# A nanobody against the arginine-rich helix of an FMN-binding domain-containing protein

## The two chains and the site

Target, an FMN-binding domain-containing protein from Actinomycetes (possibly one domain of it): MTGTATGRVSSTPYGPVQVAVTMVKGRITGIRALRTPTDAARSRQIAAMAVPRLTREALDAQGAGIDAVSGASYTSQGYVQSLQSALDRAGARAH

Starting binder, a nanobody of 121 residues: QVQLVESGGRLVQTGGSLRLSCAASGDTFSILVVGWFRQAPGKEREFVAAIDVLSGTTYYADSVAGRFTISRDNAKNTVALQMNSLKPEDTAIYYCAAKTFRRPSAEPDYWGQGTQVTVSS

Backbone model:
Amino acid sequence: MTGTATGRVSSTPYGPVQVAVTMVKGRITGIRALRTPTDAARSRQIAAMAVPRLTREALDAQGAGIDAVSGASYTSQGYVQSLQSALDRAGARAH
Amino acid sequence: QVQLVESGGRLVQTGGSLRLSCAASGDTFSILVVGWFRQAPGKEREFVAAIDVLSGTTYYADSVAGRFTISRDNAKNTVALQMNSLKPEDTAIYYCAAKTFRRPSAEPDYWGQGTQVTVSS
Repeated sequence: MTGTATGRVSSTPYGPVQVAVTMVKGRITGIRALRTPTDAARSRQIAAMAVPRLTREALDAQGAGIDAVSGASYTSQGYVQSLQSALDRAGARAH
Repeated sequence: QVQLVESGGRLVQTGGSLRLSCAASGDTFSILVVGWFRQAPGKEREFVAAIDVLSGTTYYADSVAGRFTISRDNAKNTVALQMNSLKPEDTAIYYCAAKTFRRPSAEPDYWGQGTQVTVSS
């Protein structure tokens, strides 16, 4: 189970969130944020501060079962939903 | 535990360019993001740009997109902000900020003292 899978776009009140996951032999090796909320300057700041932490948490957890970032709950929700979608797609490829 | 020191702020003319630098020391392994914020007189501090130090992903405020570039020197624990096509509206104190993995919030954990950028007409 090696390859890249793109999650579905997850809508939030502040804009879309979408990630892609890279896997090598069933392990998550990277996560890229393809879309993050940009509807306001504060949304861009929140994404810049929260997404790197969410990525670190997801790599450590090897999955989408991670904690939200305080002050970034909608961005955290969108990230988790898109990441789970990406992992589901990656798992479907393993069959 | 993280110290941030900005440099490079000065007076420049409209249309000019300027490069700011931010040097990080101390617990630099904990840093996830380095960013730039600015505060003009009488205004709230606003986000300018940030870089994810591991992935290299960059983030920009709309007001500076296409004119400013944030970058990281992997060898030096420094982050630079290249500012082109400067306008009087860019006049502000520019602050370097860092987000670490040690605190689970969307707010920066450490701030520098700031460097003054003044853009004259």

No binding was measured here: structures and outcomes alike are computed. Residues are numbered sequentially along each chain, so binder numbers may differ from standard antibody schemes.

The target's site is mostly helical, running from Arg42 to Glu57, with a loop from Ala68 to Ala72 beside it. The helical part mixes two characters. Arg42, Arg44, Arg53 and Arg56 make it strongly positive, while Ala47, Ala48, Met49 and Pro52 offer small or greasy surface.

In the starting model, the binder's CDR1 places Leu32 against the target's Pro52 and Arg53, and Val33 against Met49 and Pro52. From CDR2, Tyr59 covers Ala47 and Ala48. In CDR3, the backbones of Phe101 and Arg103 hydrogen-bond to Arg53, and those of Pro104 and Ala106 pair with the backbone of Ser70. The framework helps too: Phe37 and Phe47 rest on the helix, and Asp62 forms a salt bridge with Arg44. This design is the first baseline.

## Leucine 32 and its surroundings

Trial 1 makes two changes in the binder, leucine 32 to phenylalanine and proline 108 to tyrosine. The pair ranks far worse than the baseline, which stays in place. Leu32 had been touching the target's Pro52 and Arg53, and Pro108 its Met49; with both replaced, the model finds no binding arrangement it can trust. Both newcomers are bulky aromatics, so crowding is a possible reason, but the trial cannot say which change matters more.

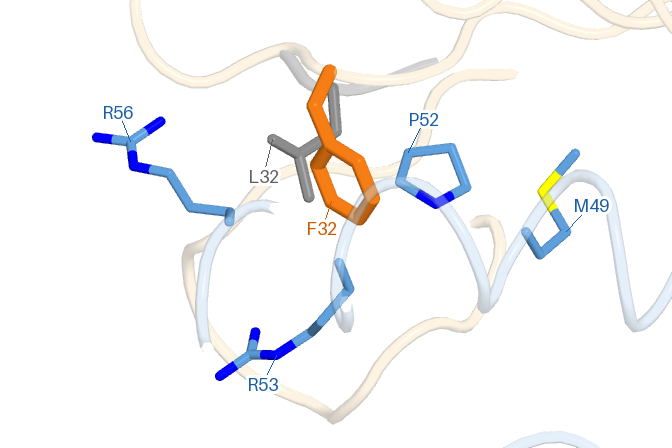
Binder leucine 32 to phenylalanine, laid onto the earlier design's pose, near target Met49, Pro52, Arg53 and Arg56; old side chain gray, new one orange, target residues blue. Dashes in these pictures mark polar contacts in a single prediction; the text follows the consensus of the predictions, so the two can differ.

Trial 2 combines leucine 32 to aspartate with tyrosine 59 to arginine. Together they are predicted to impair binding severely, and the baseline is kept. The greasy contact of Leu32 with the target's Pro52 and Arg53 and the aromatic cover of Tyr59 over Ala47 and Ala48 can no longer be placed reliably. Both changes put a charge where an uncharged side chain had met the target, which probably costs more than it returns.

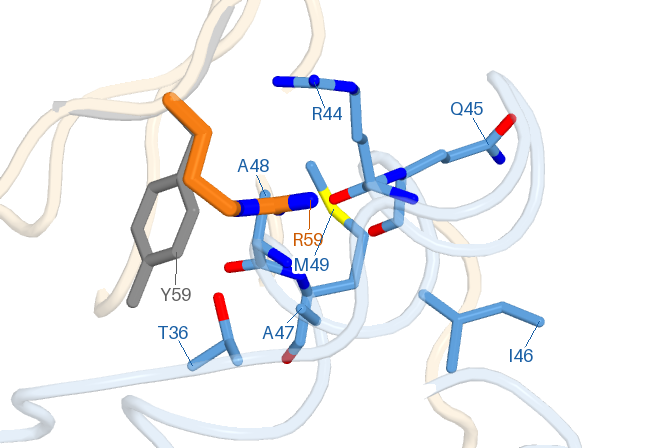
Binder tyrosine 59 to arginine, laid onto the earlier design's pose, near target Arg44, Ala47 and Ala48.

## Alanine 50 and the start of the CDR3 turn

Trial 3 takes alanine 50 to valine, in CDR2, and proline 104 to glutamate, in CDR3. The result ranks far worse, so nothing is carried forward. Ala50 makes only slight contact with the target's Ala48 and Met49, while the backbone of Pro104 pairs with that of Ser70. A glutamate near Arg53 might look attractive on charge alone, yet the modelled interface is lost. Valine's extra bulk at position 50 may contribute, though the two effects cannot be separated.

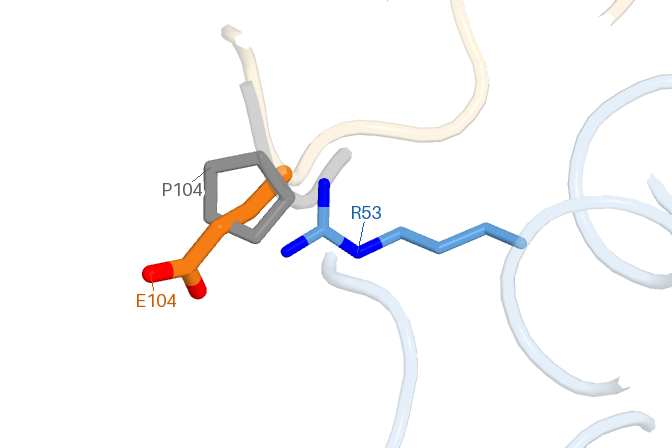
Binder proline 104 to glutamate, near target Arg53.

Trial 4 tests proline 104 to aspartate alongside serine 105 to asparagine. This pair is expected to hurt badly, and the baseline does not move. Before the changes, Pro104 held its backbone hydrogen bond with the target's Ser70, and Ser105 lightly touched Val69 and Ser70. Afterwards neither contact can be assigned with confidence. The contacts do not explain why, and either change could be responsible.

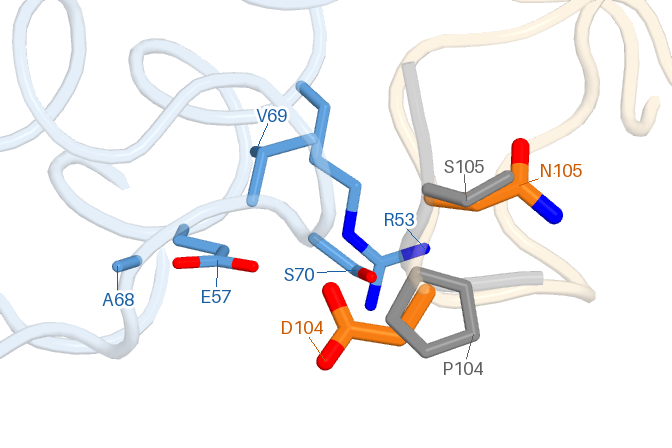
Binder proline 104 to aspartate and serine 105 to asparagine, laid onto the earlier design's pose, near target Arg53, Val69 and Ser70.

Trial 5 is a single change, alanine 50 to lysine. It ranks far worse than the baseline and is not kept. Here the effect belongs to one residue: the small alanine lay close to the target's Ala48 and Met49 without contributing much contact, and its replacement leaves no dependable interface. Lysine is both much larger and positively charged, a poor match for a close approach to an arginine-rich surface.

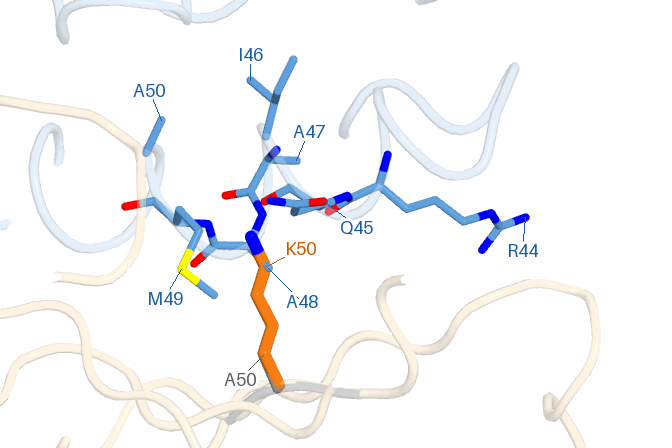
Binder alanine 50 to lysine, laid onto the earlier design's pose, near target Arg44, Ala48 and Met49.

## Valine 33, leucine 32 and the end of CDR3

Trial 6 pairs valine 33 to isoleucine with proline 108 to tyrosine. Binding is predicted to suffer severely, and the baseline stands. Val33 had been resting on the target's Met49 and Pro52, and Pro108 also met Met49. Both replacements are larger than the originals, so the likely difficulty is too much volume around Met49. Which of the two does the damage remains open.

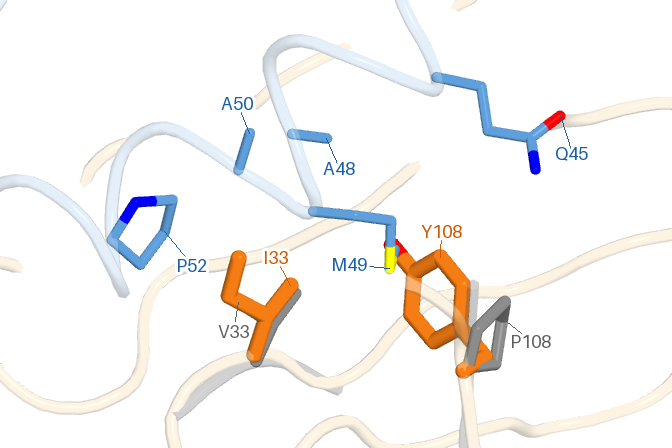
Binder valine 33 to isoleucine and proline 108 to tyrosine, laid onto the earlier design's pose, near target Met49 and Pro52.

Trial 7 changes leucine 32 to valine and glutamate 107 to asparagine. The double variant ranks far worse, and the baseline is unchanged. Leu32 loses its defined contact with the target's Pro52 and Arg53, and Glu107 its light touch on Gln45. Valine is smaller than leucine and asparagine lacks glutamate's negative charge, so lost greasy surface, lost charge or both could be behind the result.

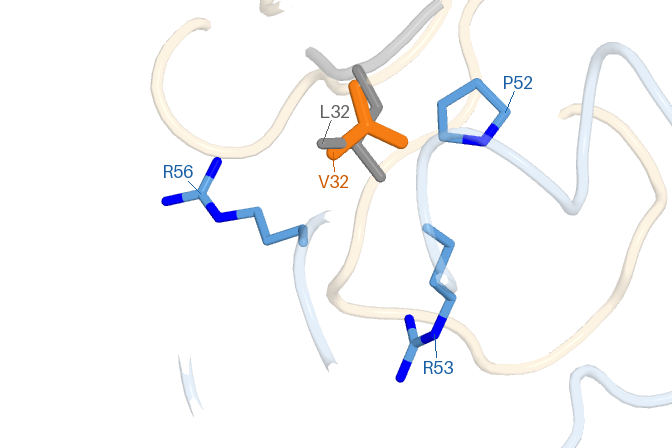
Binder leucine 32 to valine, near target Pro52, Arg53 and Arg56.

## Proline 104 beside the serine 70 loop

Trial 8 makes one change, proline 104 to serine. It ranks better than the baseline and is carried forward. The backbone hydrogen bond between position 104 and the target's Ser70 is present before and after, so that contact does not account for the gain. Serine is small and polar, which may suit this spot, but the model gives no firmer explanation.

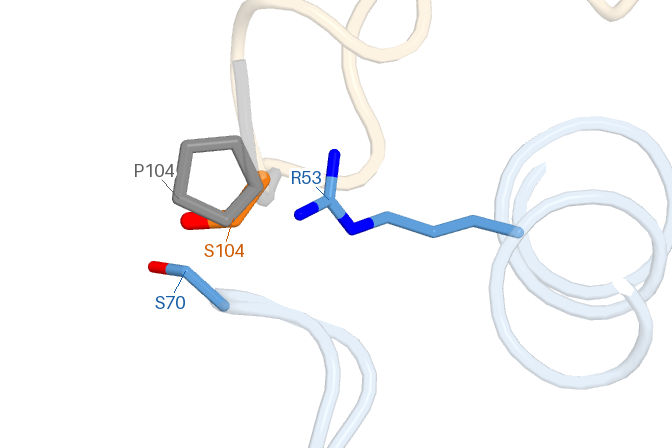
Binder proline 104 to serine, near target Arg53 and Ser70.

## Tyrosine 59 and its partners across the helix

Trial 9, built on the serine 104 design, changes tyrosine 59 to phenylalanine and glutamate 107 to alanine. The combination is expected to hurt badly, and the baseline is retained. In that baseline, Tyr59 covers the target's Ala47 and Ala48, and Glu107 is modelled in a salt bridge with Arg42. Alanine cannot form that bridge, which is a plausible reason for the loss. Phenylalanine keeps the ring but drops the hydroxyl, and its share of the effect is unknown.

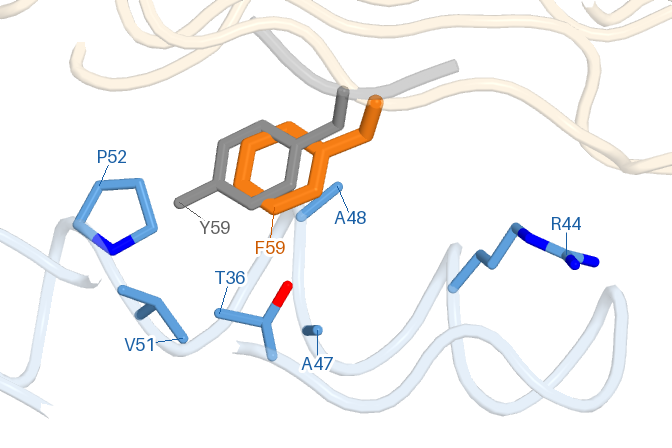
Binder tyrosine 59 to phenylalanine, near target Arg44, Ala47 and Ala48.

Trial 10 brings together valine 33 to isoleucine and aspartate 52 to glycine. It ranks far worse, leaving the baseline as it was. Val33 had touched the target's Met49 and Pro52, and the binder's Asp52 also lay against Pro52. Glycine has no side chain with which to keep that second contact, while isoleucine adds bulk beside it. Either could disturb the fit around Pro52.

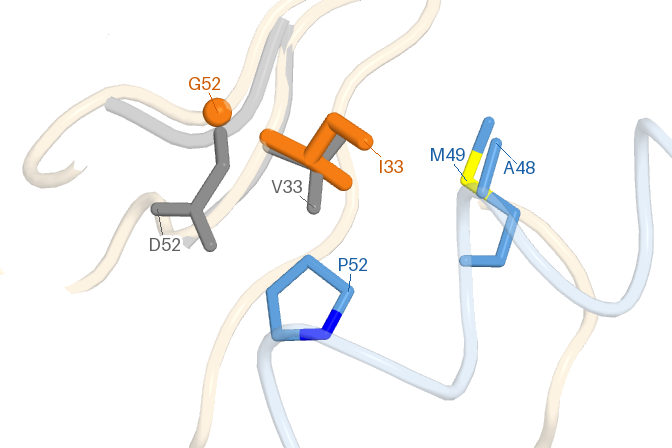
Binder valine 33 to isoleucine and aspartate 52 to glycine, near target Ala48, Met49 and Pro52.

Trial 11 joins valine 33 to isoleucine with tyrosine 59 to lysine. The prediction is of severely impaired binding, and neither change is kept. The contacts of Val33 with the target's Met49 and Pro52, and of Tyr59 with Ala47 and Ala48, both become uncertain. Lysine replaces an aromatic ring with a positive charge near Arg44, an unfavorable exchange in principle, although isoleucine 33 may share the blame.

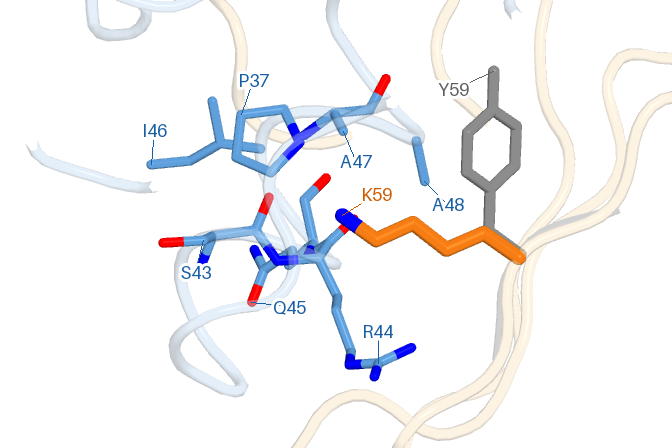
Binder tyrosine 59 to lysine, laid onto the earlier design's pose, near target Arg44, Ala47 and Ala48.

## Position 104 and the neighboring charges

Trial 12 changes serine 104 to arginine. It ranks about level with the baseline, so serine stays. The backbone hydrogen bond with the target's Ser70 survives, and the new side chain reaches a salt bridge with Glu57. It also lies against Arg53, whose charge is the same as its own. The attraction to one neighbor and the repulsion from the other may roughly cancel.

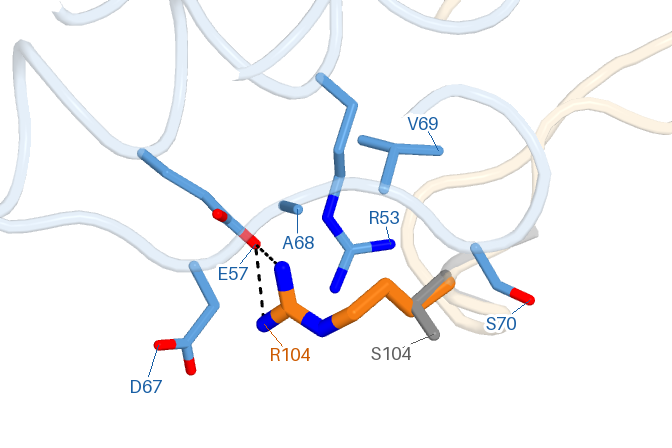
Binder serine 104 to arginine, near target Arg53, Glu57 and Ser70.

## Valine 33 and the tip of CDR2

Trial 13 changes valine 33 to alanine and leucine 54 to serine. The pair is predicted to improve binding, and both changes enter the baseline. Alanine 33 keeps contact with the target's Pro52 but gives up Met49, and position 54 has no steady target contact in either version. Elsewhere, Phe101 now meets Arg53, and the side chain of Ser104 hydrogen-bonds to the backbone of Ala68. A smaller residue at 33 may let the binder settle better, but the gain cannot be assigned to either change alone.

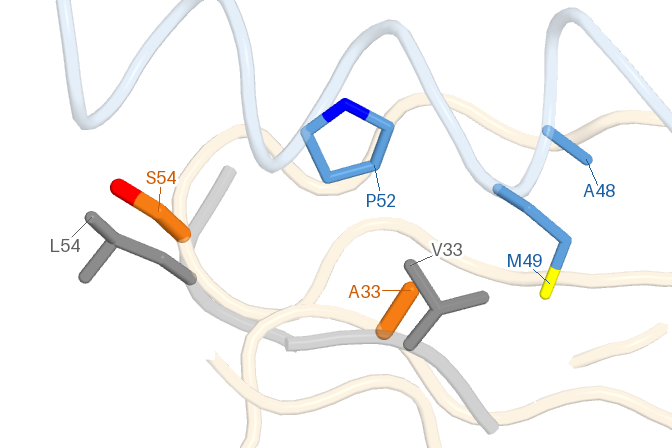
Binder valine 33 to alanine and leucine 54 to serine, near target Ala48, Met49 and Pro52.

Trial 14 changes valine 53 to tryptophan. The outcome is about the same as the baseline, which remains the reference. Neither side chain makes steady contact with the target, so the large aromatic ring finds nothing there to hold. The binder's Ala106 picks up a contact with Ile46, but this brings no clear predicted benefit.

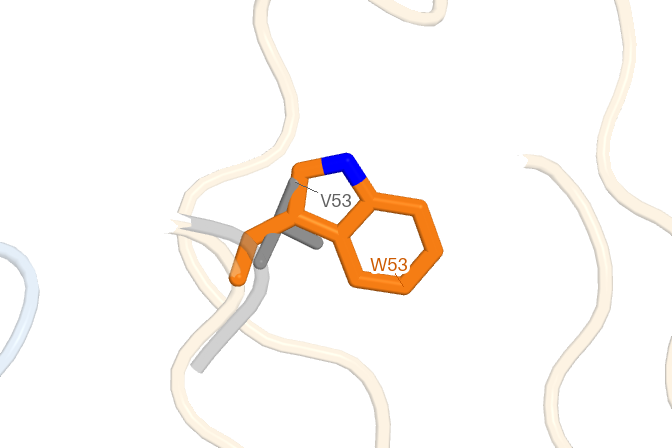
Binder valine 53 to tryptophan, with no target residue close enough to be drawn.

## Serines 104 and 105 beside the loop

Trial 15 changes serine 105 to lysine and proline 108 to leucine. The double variant ranks far worse and is set aside. Ser105 had touched the target's Val69 and Ser70 only lightly, and Pro108 had rested on Met49; neither contact can now be placed with confidence. Lysine is much longer than serine and carries a charge, so it may not fit so near the loop, but the effect of leucine 108 is not separated from it.

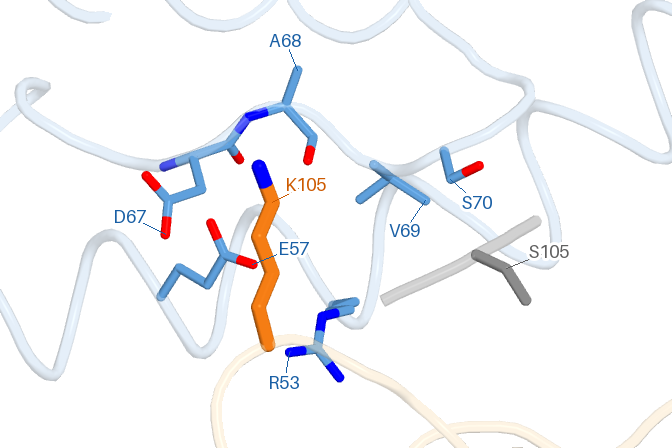
Binder serine 105 to lysine, laid onto the earlier design's pose, near target Val69 and Ser70.

Trial 16 changes serine 104 to tyrosine and serine 105 to asparagine. Together they are expected to hurt badly, and the baseline holds. Ser104 had offered two links to the target, a side-chain hydrogen bond to the backbone of Ala68 and a backbone pairing with Ser70; neither is reliably kept. Size alone is a weak explanation, since arginine was tolerated at 104. The contacts do not settle which change is at fault.

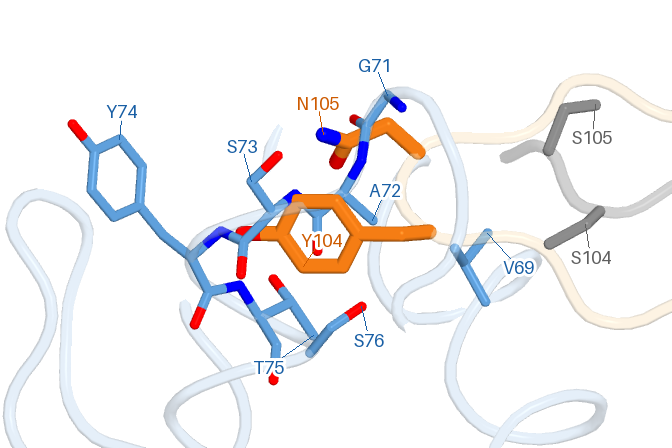
Binder serine 104 to tyrosine and serine 105 to asparagine, laid onto the earlier design's pose, near target Val69, Gly71 and Ala72.

The best design overall is the one from trial 13. It carries three changes from the start, valine 33 to alanine, leucine 54 to serine and proline 104 to serine, and ranks far better than the starting design. Its interface is modelled with moderate confidence.

Final binder: QVQLVESGGRLVQTGGSLRLSCAASGDTFSILAVGWFRQAPGKEREFVAAIDVSSGTTYYADSVAGRFTISRDNAKNTVALQMNSLKPEDTAIYYCAAKTFRRSSAEPDYWGQGTQVTVSS

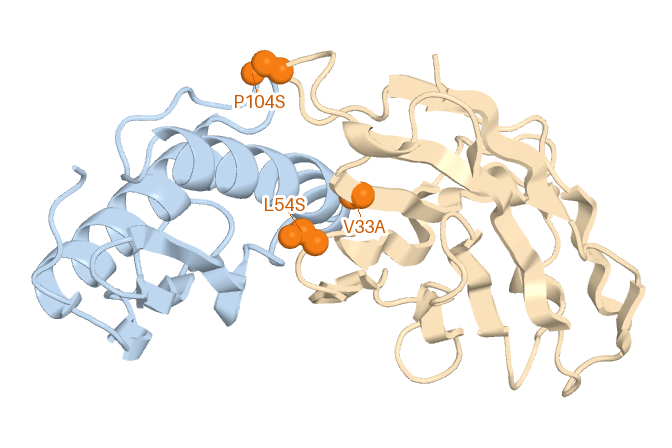
The whole final complex, target pale blue and binder pale orange, with the side chains that differ from the start as orange spheres.

## What this target wants from a binder

The predictions favor a close, mostly uncharged fit over the helix, with negative charges placed opposite its arginines. At position 33, small looks best: alanine appears in an improved design, while isoleucine appears only in failures, though always with a partner change. Position 50 should stay alanine. Lysine fails there on its own, and valine fails in company.

Leucine at 32 and tyrosine at 59 are the safest choices for covering Pro52, Arg53, Ala47 and Ala48. Every replacement tried at either position ranks far worse, but each came with a second change, so the preference is suggestive rather than proven.

In CDR3, serine at 104 has the clearest support, because it ranks better as a single change. Arginine is tolerated without a gain; aspartate, glutamate and tyrosine appear only in failed pairs. It also seems prudent to keep serine at 105, glutamate at 107 to face Arg42, and proline at 108 against Met49, again with the caution that these were never tested alone.

Some contacts were not varied at all: Asp62 with Arg44, the framework phenylalanines 37 and 47, and the backbone hydrogen bonds of Phe101 and Arg103 to Arg53. They persist in the final model and are reasonable to preserve. What the predictions advise against is added bulk or positive charge at position 50, and reliance on a large side chain at position 53, where there is no target surface for it to meet.